Client: The target is a pentapeptide repeat-containing protein from an Alphaproteobacteria bacterium: MGRHARARKIPSMSVSKRFRTPHDSGRQVAILCKETGATLFMAELPKEADTEPPARRMGIALELALRAEADLSGADLRGVIAQDLQSFEGKLAGADFTGADLSNLECIGCDVRQTRFAGASLAKADFRGCDLRGADLTGADIRHAQFQFCNARGALFVNPLADQTYFWTTKLYDATFSGVEPGKIIFEDCNYSEPDAGED

The starting nanobody, numbered sequentially, is: EVQLVESGGGLVQAGGSLGLSCSASGLTFDKYDFGWYRQAPGKQREFVARIFTRSKAQYADTVKGRFTISRDNAKNTVYLQMNSLKPEDTAVYYCSSSKPRRPTYWGQGTLVTVSS

Computed backbone of the complex, before any changes:
């Protein structure tokens, strides 16, 4: 758990715009749908989070929501700080993690279709058995990340920060790879031109 | 030396059930994902089912609802319970083990024949 007991206070004005909620009072943090503003999950944070900046408080809320198996489809999670996050069969289609710190993410069997990871840190992330169709990883840090048994058809890997990035047994038909130096991404047993039969 | 040993294959009538086992040795079992694949004569090997380290499972569309993969970390064993078997399920079934940045290991296979 990335929970921290002490942190410098962050001025509420500069950080509250993205994480303010109808119930942002005391220790409650709402995770909102970006498009509609609807509350997807209301987290009750532990006392130790009182001194954390809003992005970390949202990270704690995200951890609680995933443990509660909440449907976070379309969630506005831009800039969230959630290192070492674990998501098992998470429902995250269309969620927006633009600029998030998701270093060391473990994501198994998750629905991350059309999820925006633009500019996010996914350093050392482990995606296994995930549906990444149409996901946007433009400018993402994917150094030491691994994608195994994934469906990444149509995903965007444009100008990523890549080094020792591994794709194994992953569907990559229509995926875009650009702005990557040779040898920085390792592919093994991946399907680049497989016919679109037996759609997942 | 890593060894994967399948067992439980045999002849079964259409509509019947059969349970396969895969015993693993020579690896740290709870750190590996495992899969079942099958190969019918003259056809390419195809994915059947996979189970991840956290016991989450995935299935090929052709077997969903009929087959169940499971694992017992204490016994270093992976199982495939096959129900409502069809003649099209006739194949040699292979257990595989996988871990990022490590070779995929394969068993020798066990034959399943489903008679019509």
């Amino acid at each position: 758990m990335g929970r921290h007991a002490r942190a410098r206070k962050i001025p509420s004005m500069s950080v509250s715009k993205r994480f303010r909620t109808p119930h942002d009072s005391g220790r409650q943090v709402a995770i909102l749908c970006k498009e509609t503003g609807a509350t997807l999950f209301m987290a009750e944070l532990p006392k130790e989070a009182d001194t954390e900046p809003p992005a970390r408080r949202m990270g704690i809320a995200l951890e609680l929501a995933l443990r509660a198996e909440a449907d976070l489809s379309g969630a506005d999670l831009r800039g969230v700080i959630a290192q070492d996050l674990q998501s098992f069969e998470g429902k995250l289609a269309g969620a927006d993690f633009t600029g998030a710190d998701l270093s060391n993410l473990e994501c198994i069997g998750c629905d991350v279709r059309q999820t925006r990871f633009a500019g996010a840190s996914l350093a050392k992330a482990d995606f296994r058995g995930c549906d990444l169709r149409g996901a946007d990883l433009t400018g993402a840090d994917i150094r030491h990340a691994q994608f195994q048994f994934c469906n990444a058809r149509g995903a965007l890997f444009v100008n990523p920060l890549a080094d020792q990035t591994y794709f194994w047994t992953t569907k990559l038909y229509d995926a875009t790879f650009s702005g990557v130096e040779p040898g920085k991404i390792i592919f093994e047993d991946c399907n680049y031109s497989e016919p679109d039969a037996g759609e997942d | 030396e890593v060894q994967l040993v399948e067992s439980g294959g045999g002849l079964v009538q259409a509509g019947g059930s059969l349970g396969l086992s895969c015993s693993a040795s020579g690896l740290t079992f709870d750190k590996y994902d495992f899969g079942w694949y099958r190969q019918a004569p003259g056809k390419q090997r195809e994915f059947v089912a996979r189970i991840f380290t956290r016991s989450k499972a995935q299935y090929a569309d052709t077997v969903k609802g009929r087959f169940t993969i499971s694992r017992d970390n204490a016994k270093n064993t992976v199982y495939l319970q096959m129900n409502s078997l069809k003649p099209e399920d006739t194949a040699v079934y292979y257990c595989s083990s996988s871990k990022p940045r490590r070779p995929t290991y394969w068993g020798q296979g066990t034959l399943v024949t489903v008679s019509s």

Consultant: Every structure and outcome here comes from computation, not from measurement.

Client: Does swapping Q to Y at position 58, in CDR2, tend to improve or spoil binding?

Consultant: It is predicted to do neither. Q58 hydrogen-bonds to the backbone of target G129, whereas tyrosine rests against target F149. The pose shifts, bringing binder F47 onto F149 but breaking binder links to target R128 and E106. Gains and losses seem to cancel, and the starting design remains the parent sequence.

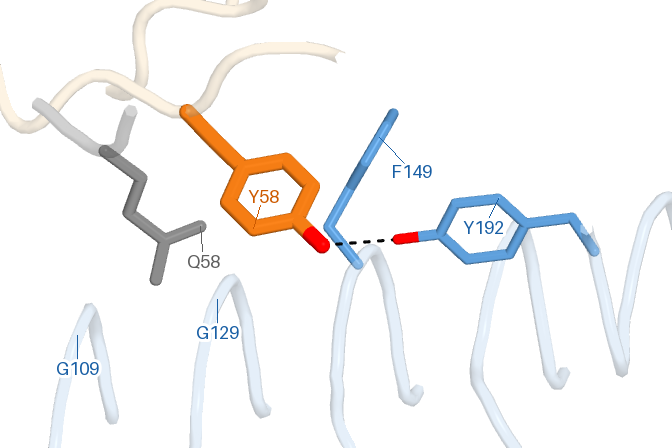
Q to Y at position 58 near target G129 and F149, with the old side chain gray, the new one orange and target residues blue. In every panel, a dashed line is a polar contact in that particular model; the text counts only contacts that most of the models share.

Client: Should Q to V at position 58 be considered a gain-of-binding variant?

Consultant: Yes, it gains predicted binding and becomes the parent sequence. Valine gives up the hydrogen bond and only grazes target G129 and F149. The pose again shifts, losing the same links, while binder F47 reaches F149 and both F47 and Y37 meet target T169. The benefit may come from this repositioning.

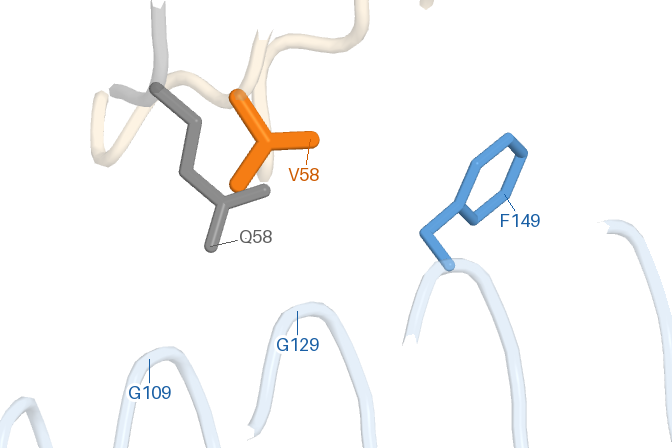
Q to V at position 58, with target G109, G129 and F149.

Client: Would R to E at position 50, in CDR2, be a gain or a loss?

Consultant: A large predicted loss. R50 lies against target F149, and with glutamate no reliable complex emerges. An aromatic face probably suits a long, positive side chain better than a shorter, negative one.

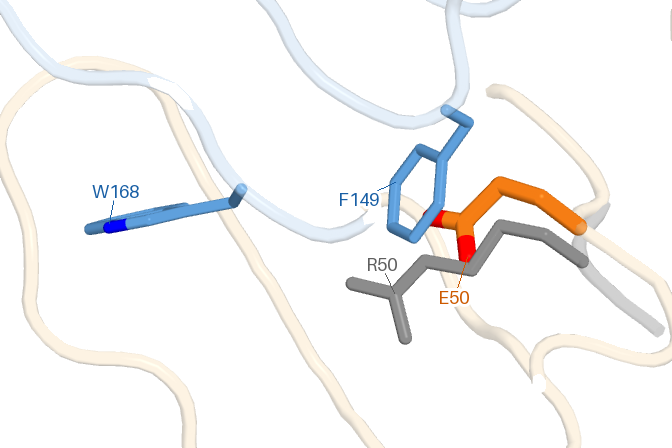
R to E at position 50, with target F149 and W168.

Client: Does R to N at position 101, in CDR3, tend to help or harm binding?

Consultant: It is expected to harm it badly. R101 hydrogen-bonds to the backbone of target K124 and H144, and the asparagine variant finds no convincing placement. Asparagine can also donate hydrogen bonds, but may be too short here.

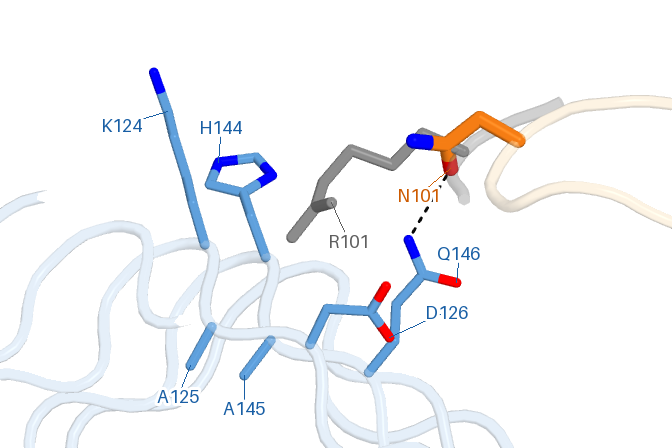
R to N at position 101, with target K124, H144 and Q146.

Client: Do T to I at position 53 and K to F at position 56, both in CDR2, make a gain-of-binding variant?

Consultant: Yes, the pair gains predicted binding and enters the parent sequence. T53 only brushes target I108 and R128, while isoleucine settles against F88 and I108. The phenylalanine keeps lysine's contacts with target E89 and G109, trading F88 for G129. More nonpolar coverage plausibly helps, though neither swap can be credited alone.

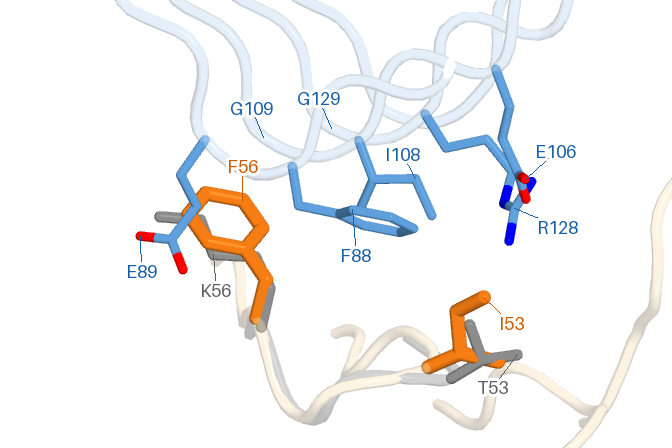
T to I at position 53 and K to F at position 56, with target F88, E89, I108, G109 and G129.

Client: Would I to L at position 53 be a gain or a loss?

Consultant: A predicted loss, so isoleucine stays. Both touch target F88 and I108, leaving the difference unexplained by contacts. Isoleucine's branching near the backbone may fit better.

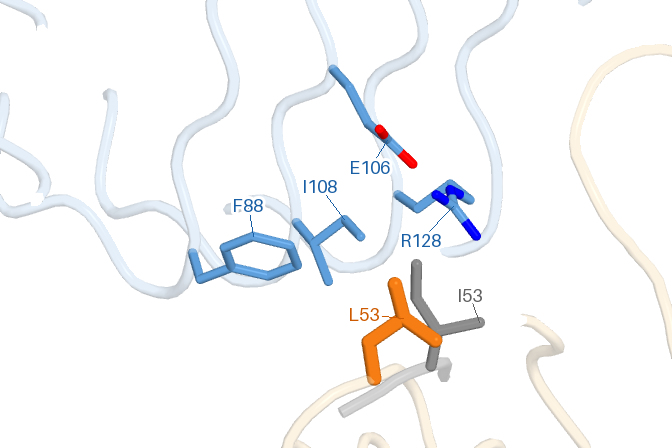
I to L at position 53, with target F88 and I108.

Client: Does S to R at position 98, in CDR3, tend to improve or spoil binding?

Consultant: It is predicted to improve it, and joins the parent sequence. Serine hardly reaches target Q148 and W168. Arginine lies against W168, hydrogen-bonds to Y166 and forms a salt bridge with E188, apparently suiting an aromatic patch with an acidic edge. Binder V58 also settles onto target F149, and binder P100 moves from target D126 to Q146 and Q148, although the contacts with target T169 go.

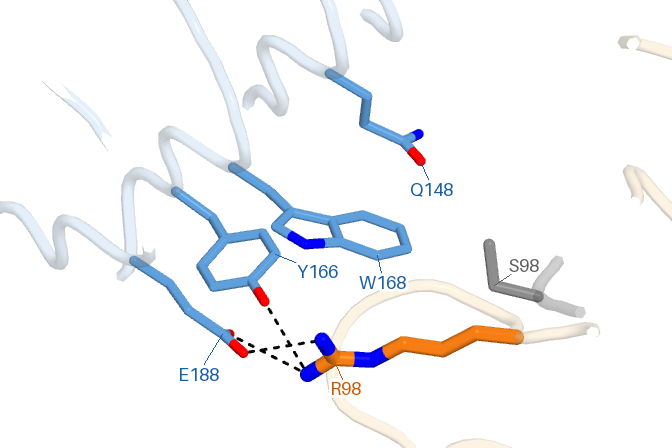
S to R at position 98, with target Y166, W168 and E188.

Client: Should R to D at position 98 with R to G at position 101 count as a gain-of-binding variant?

Consultant: No, predicted binding falls sharply. Aspartate still touches target W168 but loses Y166 and E188, whose charge it may repel. R101, which in the parent sequence bonds to the backbone of target Q164 and leans on Y166, becomes a glycine with no lasting contact. Binder P100 loses its grip too. Either swap could be responsible.

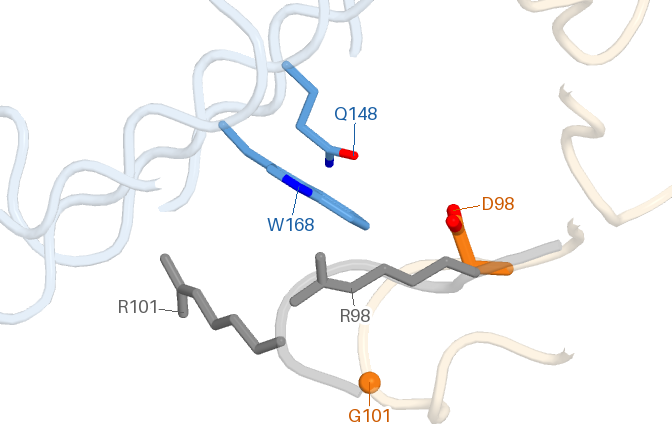
R to D at position 98 and R to G at position 101 near target Q148 and W168, with the old binder overlaid on the new pose.

Client: Would R to K at position 98 be a gain or a loss?

Consultant: A loss, by prediction. Lysine keeps the contact with target W168 and the salt bridge with E188, but lacks the hydrogen bond to Y166. Charge alone seems insufficient, since arginine's broad, flat tip can serve several partners at once.

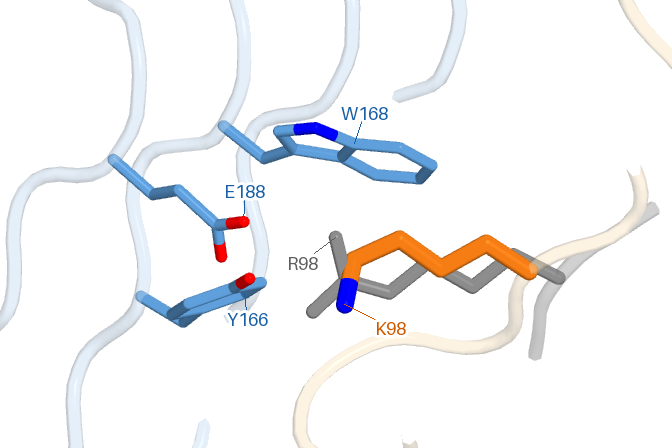
R to K at position 98, with target Y166, W168 and E188.

Client: Do R to Q at position 54, in CDR2, and R to F at position 101 together improve or spoil binding?

Consultant: They are predicted to spoil it severely. Glutamine touches target F88 as arginine does. Phenylalanine meets target Q146 in place of Y166 and cannot make the hydrogen bond to Q164, while binder P100 leaves target Q148. The contacts point toward position 101, but this variant cannot separate the swaps.

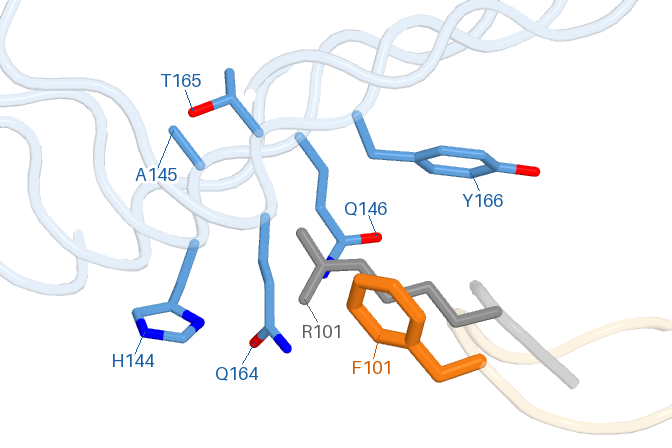
R to F at position 101, with target Q146, Q164 and Y166.

Client: Is V to T at position 58 a gain-of-binding variant?

Consultant: No, it loses a great deal of predicted binding. Valine rests on target F149, while threonine holds no consistent contact. Despite new CDR3 contacts, the salt bridges from binder D61 to target K171 and binder R98 to target E188 vanish. The two side chains are similar in shape, so the hydroxyl probably suits this spot poorly.

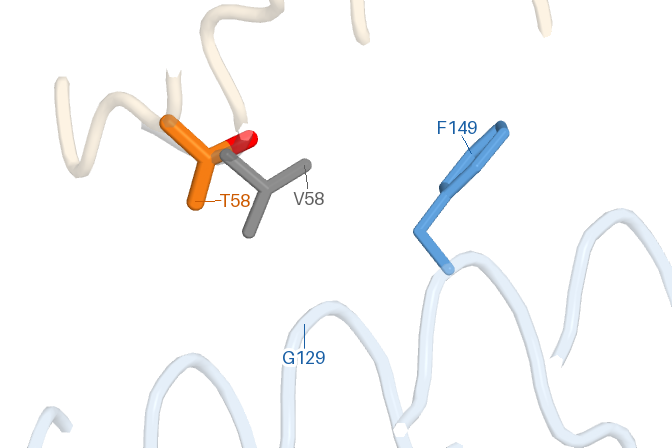
V to T at position 58, with target G129 and F149.

Client: Would F to I at position 52, in CDR2, be a gain or a loss?

Consultant: A heavy predicted loss. F52 spans target I108, R128, G129 and F149, and the isoleucine variant has no dependable binding pose. A smaller, branched side chain presumably cannot replace the flat ring, despite being nonpolar.

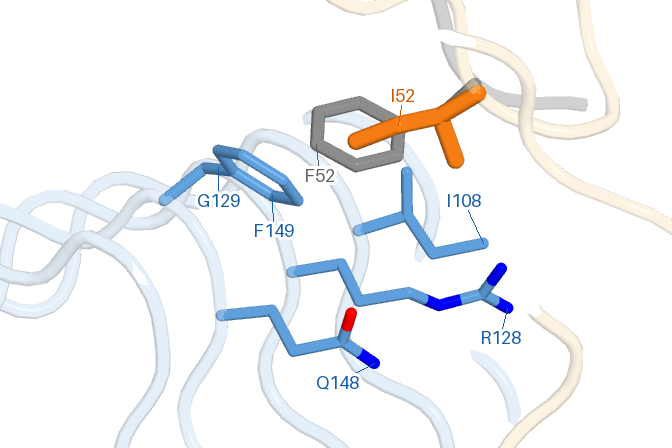
F to I at position 52, with target I108, R128, G129 and F149.

Client: Do D to Y at position 33, in CDR1, and F to R at position 56 tend to help or harm binding?

Consultant: They are expected to harm it greatly, leaving no trustworthy pose. Tyrosine removes the charge behind D33's salt bridge with target R128. Arginine replaces a ring covering target E89, I108, G109 and G129. Either change might unsettle the interface.

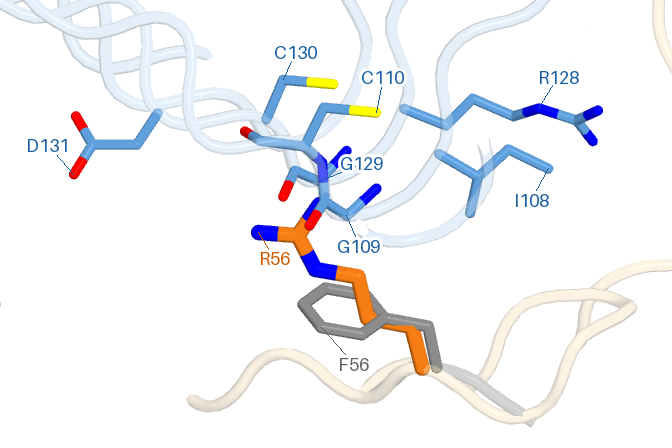
F to R at position 56 near target I108, G109, R128 and G129, with the variant overlaid on the parent sequence's pose.

Client: Should V to Y at position 58 with R to I at position 98 be considered a gain-of-binding variant?

Consultant: No, predicted binding drops steeply, and the complex is too uncertain to assign contacts. Tyrosine adds bulk where valine meets target F149, and isoleucine cannot reproduce arginine's polar bonds to target Y166 and E188. The pair alone does not show which matters more.

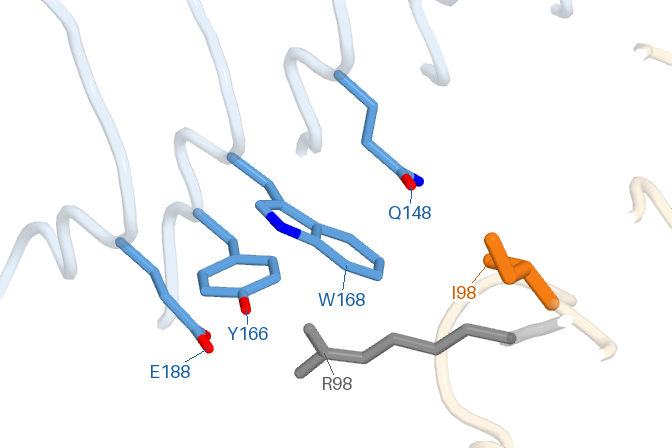
R to I at position 98, with target Y166, W168 and E188.

Client: Would D to E at position 33 be a gain or a loss?

Consultant: A large predicted loss. Glutamate keeps the salt bridge and also lies against target R128, but binder R50, I53 and P100 lose their contacts with target W168, I108 and Q146, respectively. The extra carbon may push the neighboring surfaces out of register.

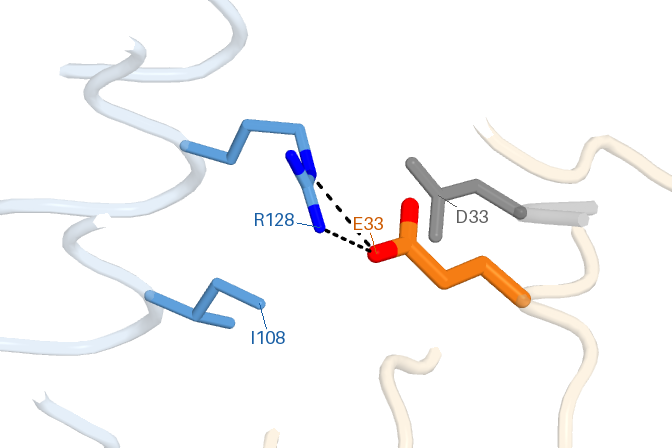
D to E at position 33, with target I108 and R128.

Client: Does R to M at position 54 tend to improve or spoil binding?

Consultant: It tends to spoil it in the prediction. Both residues touch target F88, but binder R101 loses its hydrogen bond to target Q164. The local contacts offer no clear cause.

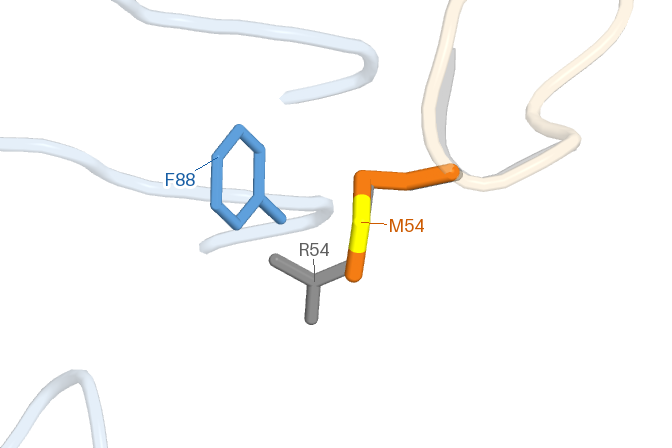
R to M at position 54, with target F88.

Client: Is V to Y at position 58, on its own, a gain-of-binding variant?

Consultant: No, it loses predicted binding. Both side chains contact target F149, so the compact one may simply fit better. The loss is milder than when R to I at position 98 accompanies it, suggesting that swap adds damage of its own.

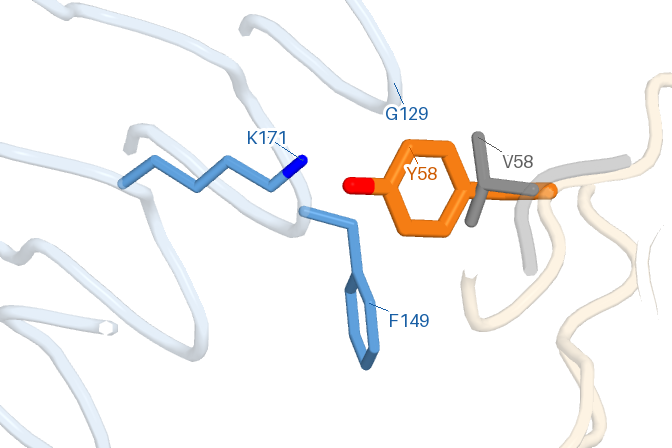
V to Y at position 58, with target G129, F149 and K171.

Client: Which design comes out best, and what does this target want?

Consultant: The best carries I53, F56, V58 and R98. It has a confidently modelled interface and far better predicted binding than the starting design: EVQLVESGGGLVQAGGSLGLSCSASGLTFDKYDFGWYRQAPGKQREFVARIFIRSFAVYADTVKGRFTISRDNAKNTVYLQMNSLKPEDTAVYYCSSRKPRRPTYWGQGTLVTVSS

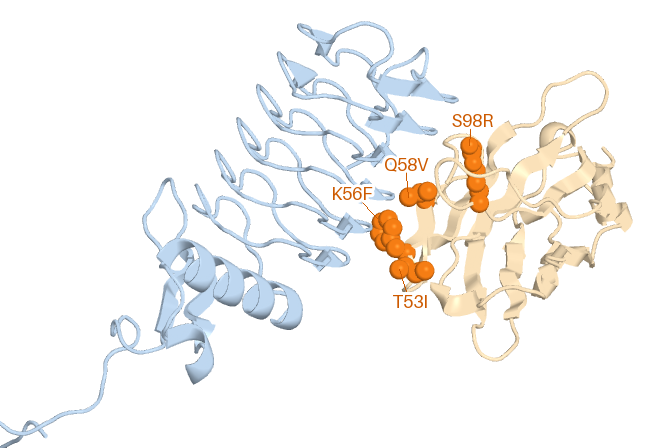
The final complex, with the target pale blue, the binder pale orange and side chains that differ from the start as orange spheres.

The predictions favor nonpolar coverage of the target surface around I108, G129 and F149, using a ring at binder position 52, compact valine at 58, and isoleucine at 53 paired with phenylalanine at 56. Binder F47 and R50 add to the packing on target F149, and arginine is preferred at binder position 54, beside target F88.

They also favor precisely placed polar groups: short, acidic D33 on the binder for target R128, R98 for target Y166, W168 and E188, and R101 for the target backbone at Q164. Binder P100 and D61 supply further contacts, with target Q146, Q148 and K171.

The changes to avoid are an acid at binder position 50, a shorter side chain at 101, loss of the ring at 52, and a polar or bulky residue at 58. Even conservative swaps, such as glutamate at 33, leucine at 53 or lysine at 98, weaken predicted binding, so shape and reach appear to matter alongside charge.